The starting design is a nanobody directed at a GNAT family acetyltransferase from Termititenax.

Target: MPELKGENIYLEIVKPQDIALVRSWSIKTRDSFFLNNSTLMISTDDLSLFISSLNHKFYLIYDRAERPLGVLLFSNIHNPRRTAEVALTMQPSRNNTKLLREALETALTHLFKKTNLEKFYCHCLTHEEELKKVLLDCYFKKEGQFREHLFYHNKFHDQEVWSLRKEDYYQ

Starting nanobody: QVQLQESGGGLVQAGGSLRLSCAASGNISEFYKLGWYRQAPGKEREFVAGIIQDLIVYADSVKGRFTISRDNAKNTVYLQMNSLKPEDTAVYYCAARLLSSTERYWGQGTQVTVSS

Computed backbone of the complex, before any changes:
Amino acid sequence: MPELKGENIYLEIVKPQDIALVRSWSIKTRDSFFLNNSTLMISTDDLSLFISSLNHKFYLIYDRAERPLGVLLFSNIHNPRRTAEVALTMQPSRNNTKLLREALETALTHLFKKTNLEKFYCHCLTHEEELKKVLLDCYFKKEGQFREHLFYHNKFHDQEVWSLRKEDYYQ
Amino acid sequence: QVQLQESGGGLVQAGGSLRLSCAASGNISEFYKLGWYRQAPGKEREFVAGIIQDLIVYADSVKGRFTISRDNAKNTVYLQMNSLKPEDTAVYYCAARLLSSTERYWGQGTQVTVSS
């Protein structure tokens, strides 16, 4: 049974056996998800501890044909601050920002209902235009950026911070 | 092809109450988001209150004064407006949206005028 269900997608909690699939997506792209969550690339045992933590929610997104579309990771869930981080990536060969947007909204509404969270934030690279479209369609706003915050491909890159307040989400 | 029709607007004195209704031509239980918005003359439309599934949200300016509700059997969304203020004067719009889409269906609006 799916953990969460939308109209055209459903979400399951990522299991250790799913990680090889998720890692395979990093071969074609080195996006903000993989750069900022490198511990997911190290070991399956560490992942099992990570998945069982109450401070994380890691979802694999499926379409109606049971095909994997991408992942959503909610992390740093901090009840006293009422904040959490979200990161997401798409399967490279199945670019469908409409379905990713639906999956993100499904998860956000669930978490706003089941927690006292008031704000989500997401880090992205400046050039990740498809990710930024999904964030915009879920009412995220660019809040700022960290100059030269990520080093990869022998170069420093800026990292943008996008955030969603609960009040903005329901507009 | 869903049609939304607002009713219940009118003229009321400050401190008074009104109840707005939004009748839908289709089954409102199919919509992911249902909500009320308002637009005062010369201003942008603003969110007032909404229902996302069973989660209810209010704009700060109306919390404690307005109550949104729905009756799925009647395919109707309500906005109970109490302790009305002149700044609540606006055209009030009902809106509905599916989870699979970012676009809303809109009603034609109903005028609410609050006199001092």

The nanobody's CDR1 and CDR3 loops lie against the target helix carrying Arg101, Glu105 and Thr109. CDR2 meets target Lys113 and Tyr170, while the framework touches target Gln171. Numbering runs sequentially along each chain, and all mutations are in the nanobody. Every structure and binding change here comes from a computer's prediction of the interface, not from measurement.

Should I worry that Leu98Thr might wreck binding? No, predicted binding is about the same. Either side chain at this CDR3 position only grazes target Glu7, so there is little contact to lose. The starting design remains the running best.

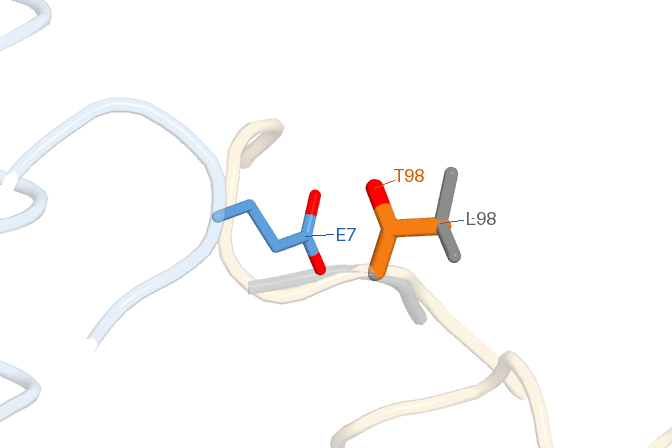
Leu98Thr beside target Glu7, with the old side chain gray, the new one orange and target residues blue. These views use one predicted model apiece and draw its polar contacts as dashes; a bond that most other predictions lack is treated as absent in the text.

Would ordering Lys33Arg + Leu98Met + Thr102Trp give me a better binder? No, a far worse one is predicted, with no reliable placement on the target. Lys33 in CDR1 had hydrogen-bonded to the backbone of target Tyr169, and Thr102 in CDR3 rested against target Arg101 and Asp137. Larger side chains may crowd these spots, but the mutations cannot be judged separately.

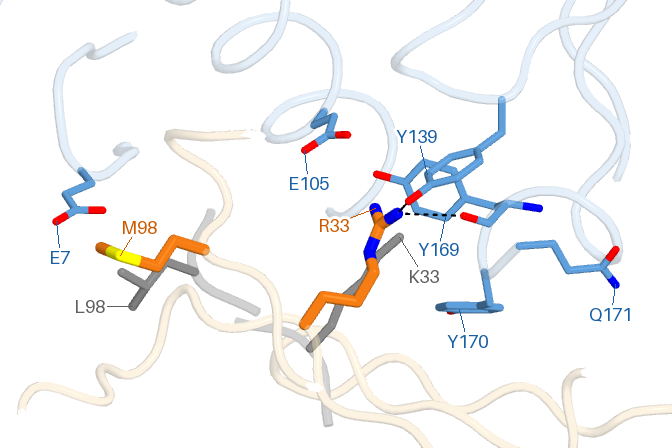
Lys33Arg + Leu98Met near target Glu7, Glu105 and Tyr169.

Is Tyr32Thr an upgrade? Yes, a predicted upgrade, and it becomes the running best. This CDR1 tyrosine lay against target Glu105 and Thr109, hydrogen-bonding to the latter, whereas threonine makes no lasting contact. However, nanobody Ser29 gains a hydrogen bond to target Glu7, and Phe31 settles against target Lys5 and Gly6. The smaller residue may let the loop reseat.

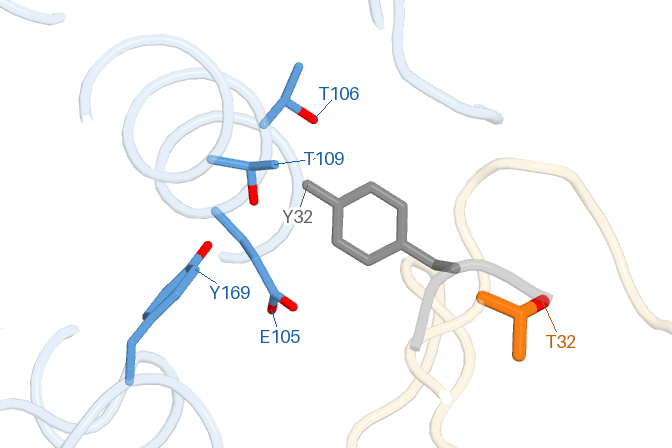
Tyr32Thr with target Glu105 and Thr109.

Could Ile51Val + Ile52Phe + Leu99Met damage binding? Yes, binding is predicted to worsen. The two CDR2 positions keep their contacts, chiefly with target Tyr170. In CDR3, methionine loses leucine's packing against target Gly6, Glu7 and Glu102, though it reaches Thr106. Branched leucine may fit better, but that change is not tested alone.

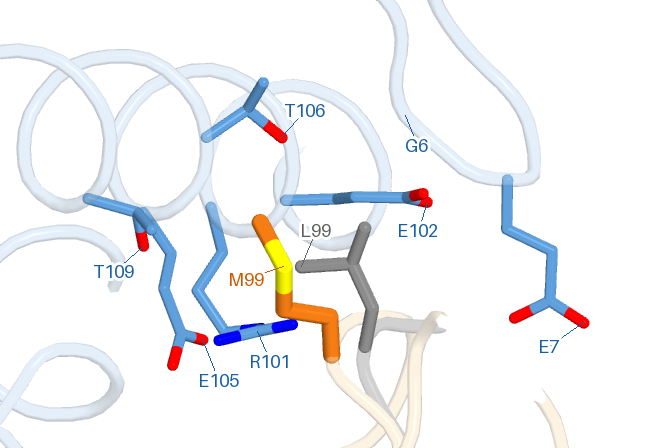
Leu99Met among target Gly6, Glu7, Glu102 and Thr106.

Would Gly50Glu + Arg97Glu make a better binder? No, predicted binding falls sharply and no convincing complex forms. Arg97 in CDR3 had made a salt bridge with target Glu105 and hydrogen bonds to target Tyr139 and the Asp137 backbone. Glutamate would probably repel Glu105, while the other mutation adds bulk and charge to CDR2 near target Tyr170.

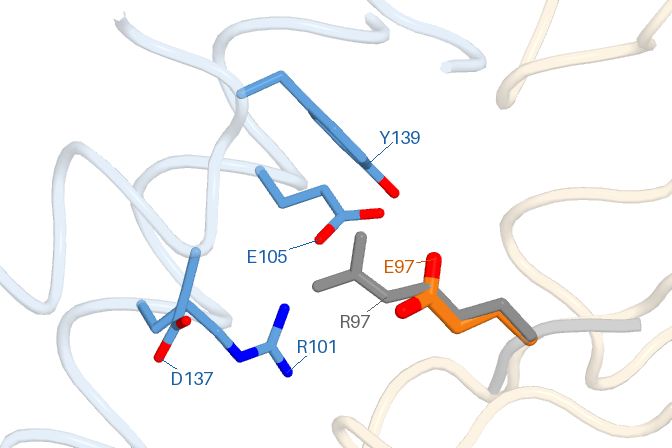
Arg97Glu, overlaid on the earlier pose, with target Arg101, Glu105 and Tyr139.

Does Leu55Asp + Ser101Ala count as an upgrade? No, it is a large predicted downgrade that leaves the pose uncertain. Leu55 in CDR2 had nestled among target Thr109, Phe112, Lys113, Tyr169 and Tyr170, while nanobody Ser101 only brushed target Arg101. Putting a charge into that largely hydrophobic patch is the likelier cause.

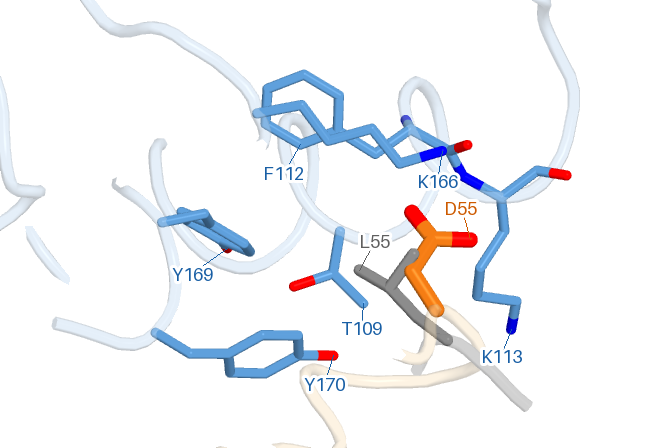
Leu55Asp, overlaid on the earlier pose, with target Phe112, Lys113 and Tyr170.

Is there reason to fear Leu98Ser? Yes, binding is expected to be much worse, with no dependable pose. Leu98 has no persistent target contact in the running best, so contacts do not explain this. Since threonine is tolerated in the starting design, a branched side chain may help shape CDR3.

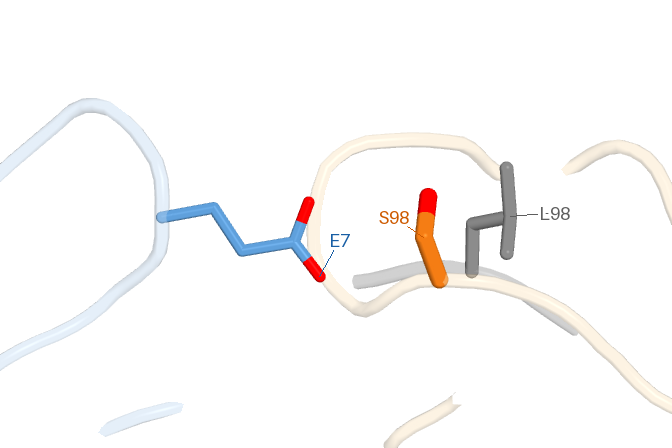
Leu98Ser near target Glu7.

Would I get a better binder from Lys33Ser + Ser100Glu + Ser101Gln? No, the prediction is far worse and the docking unresolved. Serine is probably too short to keep Lys33's hold on target Tyr169 and Tyr170. Glutamate at CDR3 position 100 would also bring negative charge close to target Glu7 and Glu102. Either could contribute.

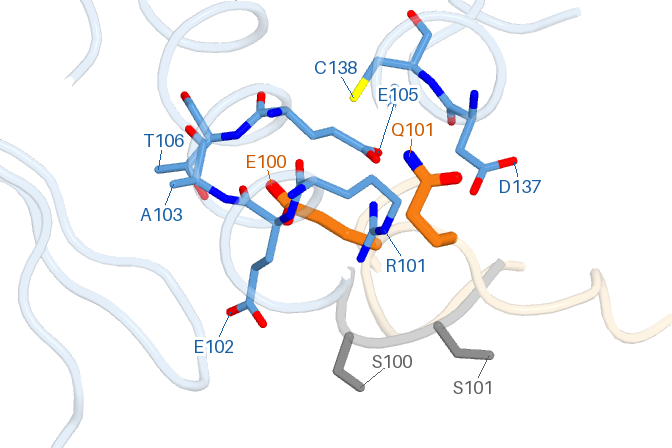
Ser100Glu + Ser101Gln, overlaid on the earlier pose, with target Arg101, Glu102 and Glu105.

Is Arg97Thr + Leu99Asp + Ser100Gly a step up? No, it is a steep predicted step down, without a trustworthy pose. Threonine cannot replace Arg97's salt bridge, and aspartate puts an acid where Leu99 lay among target Glu7, Glu102 and Glu105. Both plausibly hurt, and glycine may loosen the loop.

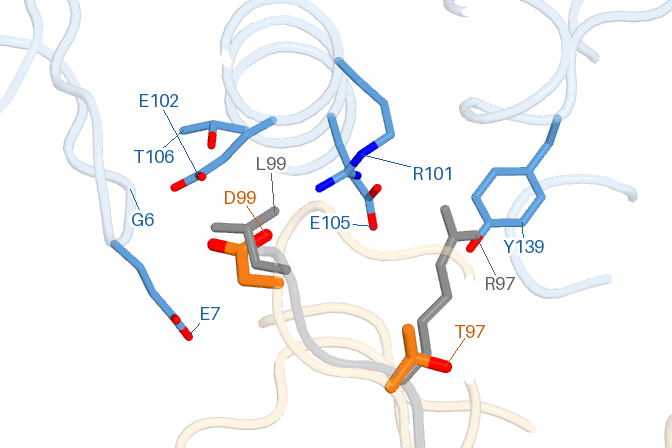
Arg97Thr + Leu99Asp, overlaid on the earlier pose, with target Glu7, Glu102 and Glu105.

Should I worry about Gln53Glu + Val57Gly? No, the pair should enhance predicted binding, and it joins Tyr32Thr in the running best. In CDR2, glutamine's hydrogen bond to target Lys113 becomes a salt bridge, while glycine gives up most of valine's contact with target Tyr170. The charge pairing is an appealing explanation, though neither mutation is tested alone.

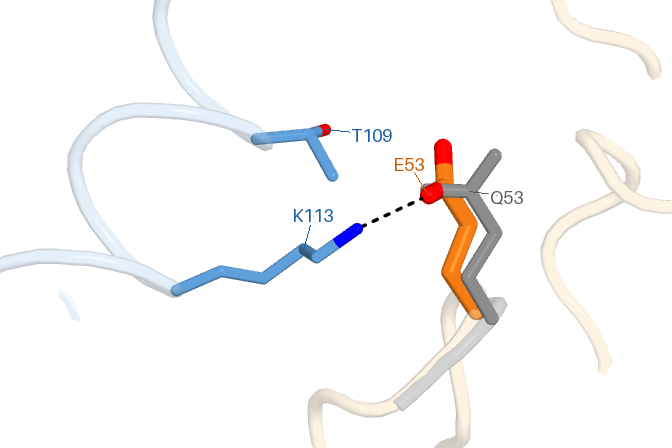
Gln53Glu with target Thr109 and Lys113.

Would ordering Gly57Trp + Arg97Tyr + Leu99Gln improve on what I have? No, a much poorer binder is predicted, with no settled position on the target. Tyrosine removes the charge facing target Glu105, glutamine makes the Leu99 packing site polar, and tryptophan adds bulk near target Tyr170. Their shares of the loss are unknown.

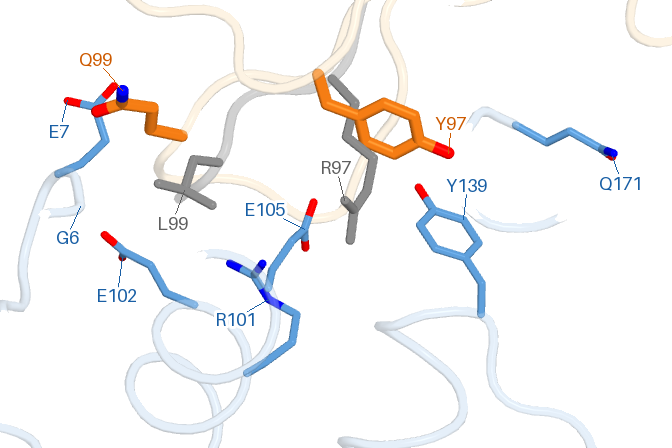
Arg97Tyr + Leu99Gln, overlaid on the earlier pose, with target Glu7, Glu102 and Glu105.

Is Asp54Gln + Gly57Asn + Ser101Thr an upgrade? No, a large predicted downgrade. Asn57 gains contact with target Glu167 and Tyr170, while position 54 loses its faint touch on target Lys113 and position 101 changes little. Nanobody Lys33 and Arg104 both lose hydrogen bonds to the target Gln171 backbone. These mixed changes do not clearly explain so large a drop.

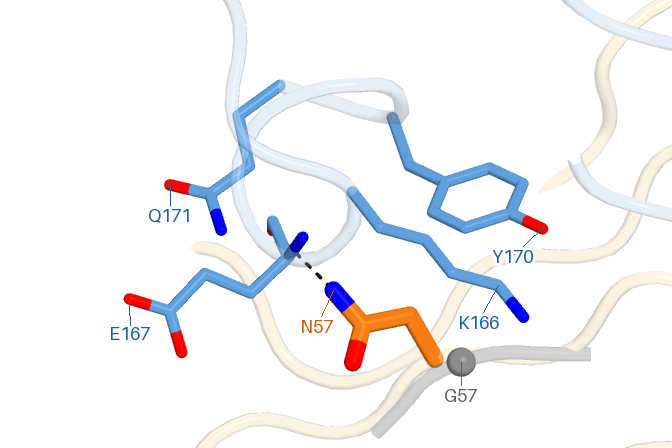
Gly57Asn with target Glu167 and Tyr170.

Might Thr32Phe + Ile56Asp + Arg104Lys spoil binding? No, binding is predicted to improve, and all three enter the running best. Phe32 restores aromatic packing against target Glu105 and Thr109, and the backbone of Asp56 in CDR2 hydrogen-bonds to target Tyr170. Lys104 in CDR3 keeps arginine's bond to target Tyr139 but loses the one to Gln171. Nanobody Lys33 and Lys63 also gain salt bridges with target Glu105 and Glu167, respectively. The credit belongs to the set.

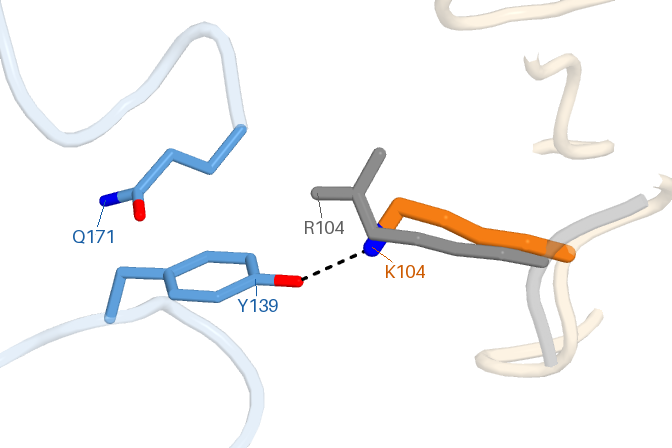
Arg104Lys with target Tyr139 and Gln171.

Would Arg97Tyr by itself give me a better binder? No, predicted binding is far worse and no credible pose remains. Arginine pairs with target Glu105 despite sitting near the like-charged target Arg101, and neutral tyrosine cannot make that salt bridge. This single mutation suggests that the pairing is central, in line with the earlier replacements here.

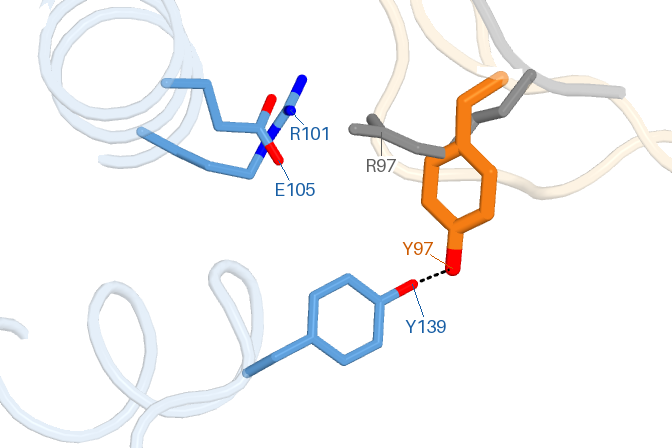
Arg97Tyr with target Arg101, Glu105 and Tyr139.

Is Leu99Pro + Ser100Gly + Lys104Met an improvement? No, it is a major predicted downgrade. Proline still touches target Glu7 and Glu102 but loses leucine's contact with target Gly6 and its backbone hydrogen bond to target Arg101. Methionine drops the bond to target Tyr139. Gly100 adds a backbone bond to target Glu105, which apparently cannot compensate.

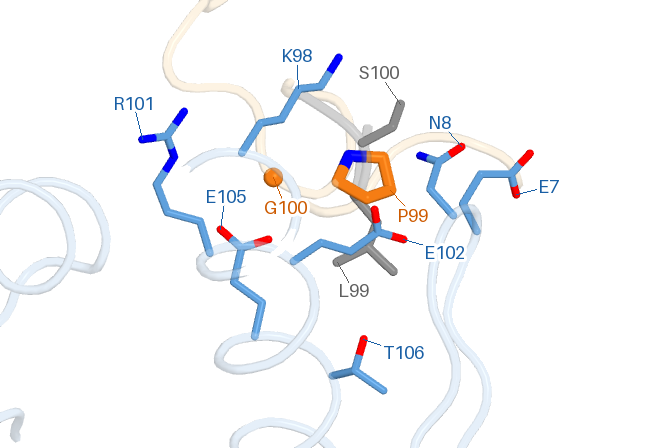
Leu99Pro + Ser100Gly with target Glu7, Arg101, Glu102 and Glu105.

Should Gly50Lys + Arg97Tyr + Lys104Gly worry me? Yes, binding is expected to deteriorate greatly, with no clear pose. The side chains that held target Glu105 and Tyr139 from positions 97 and 104 are gone. Arg97Tyr alone already causes such a loss, so this design says little about the other two mutations.

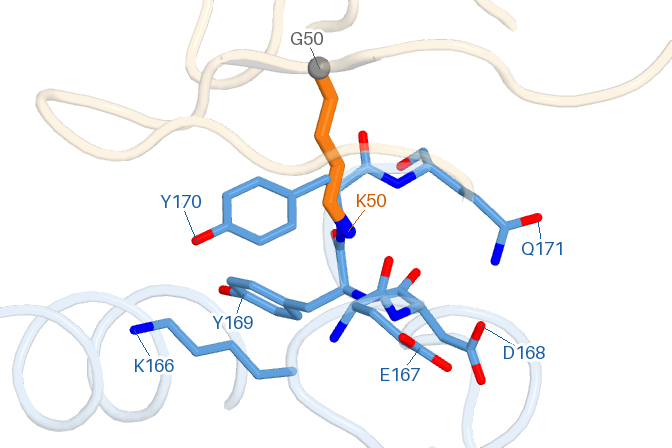
Gly50Lys, overlaid on the earlier pose, with target Glu167, Tyr170 and Gln171.

Would ordering Gly50Tyr + Asp56Arg get me a better binder? No, a far worse one is predicted, with its placement in doubt. Gly50 had just skimmed target Tyr170, and the Asp56 backbone had bonded to it. Two large side chains may overcrowd this area, and the charge reversal could also matter.

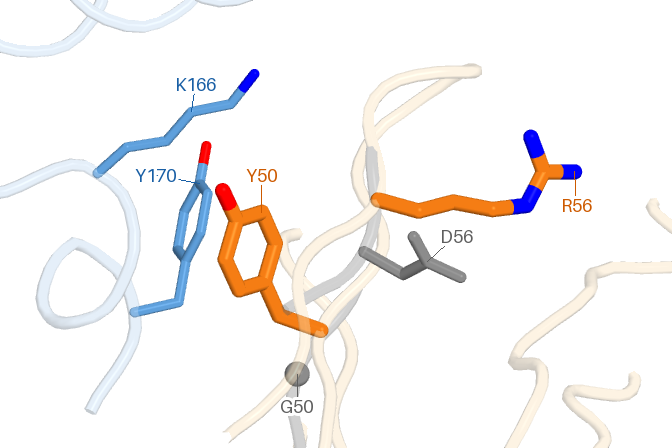
Gly50Tyr + Asp56Arg near target Lys166 and Tyr170.

The best design overall carries Tyr32Phe + Gln53Glu + Ile56Asp + Val57Gly + Arg104Lys relative to the start. It is predicted to bind far better, with a confidently modelled interface.

Final nanobody: QVQLQESGGGLVQAGGSLRLSCAASGNISEFFKLGWYRQAPGKEREFVAGIIEDLDGYADSVKGRFTISRDNAKNTVYLQMNSLKPEDTAVYYCAARLLSSTEKYWGQGTQVTVSS

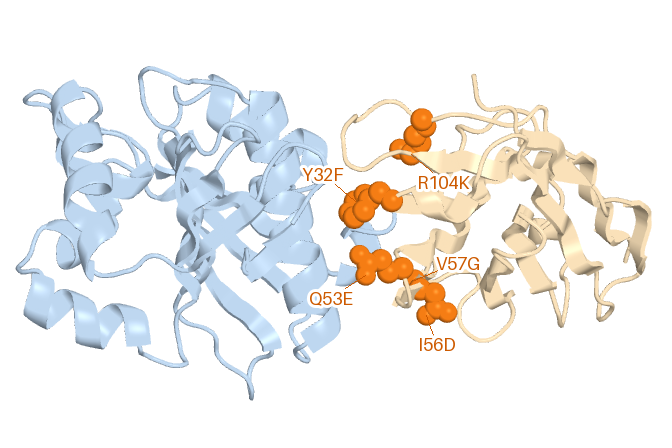
The final complex, with the target pale blue, the nanobody pale orange and side chains that differ from the start as orange spheres.

For this target, the predictions favor positive charge facing its Glu105, supplied by nanobody Arg97 and supported by Lys33. They favor leucine at nanobody position 99, against target Gly6, Glu7 and Glu102, and at position 55, against target Phe112, Lys113 and Tyr170. With support only from combined mutations, they also favor an acid at position 53 for target Lys113, phenylalanine at 32 against the helix, aspartate at 56, and a hydrogen-bond donor at 104 for target Tyr139.

The predictions argue most directly against replacing nanobody Arg97 or putting serine at position 98. More tentatively, they discourage acids at positions 55, 99 and 100, and larger side chains in place of the glycines at 50 and 57, beside target Tyr170.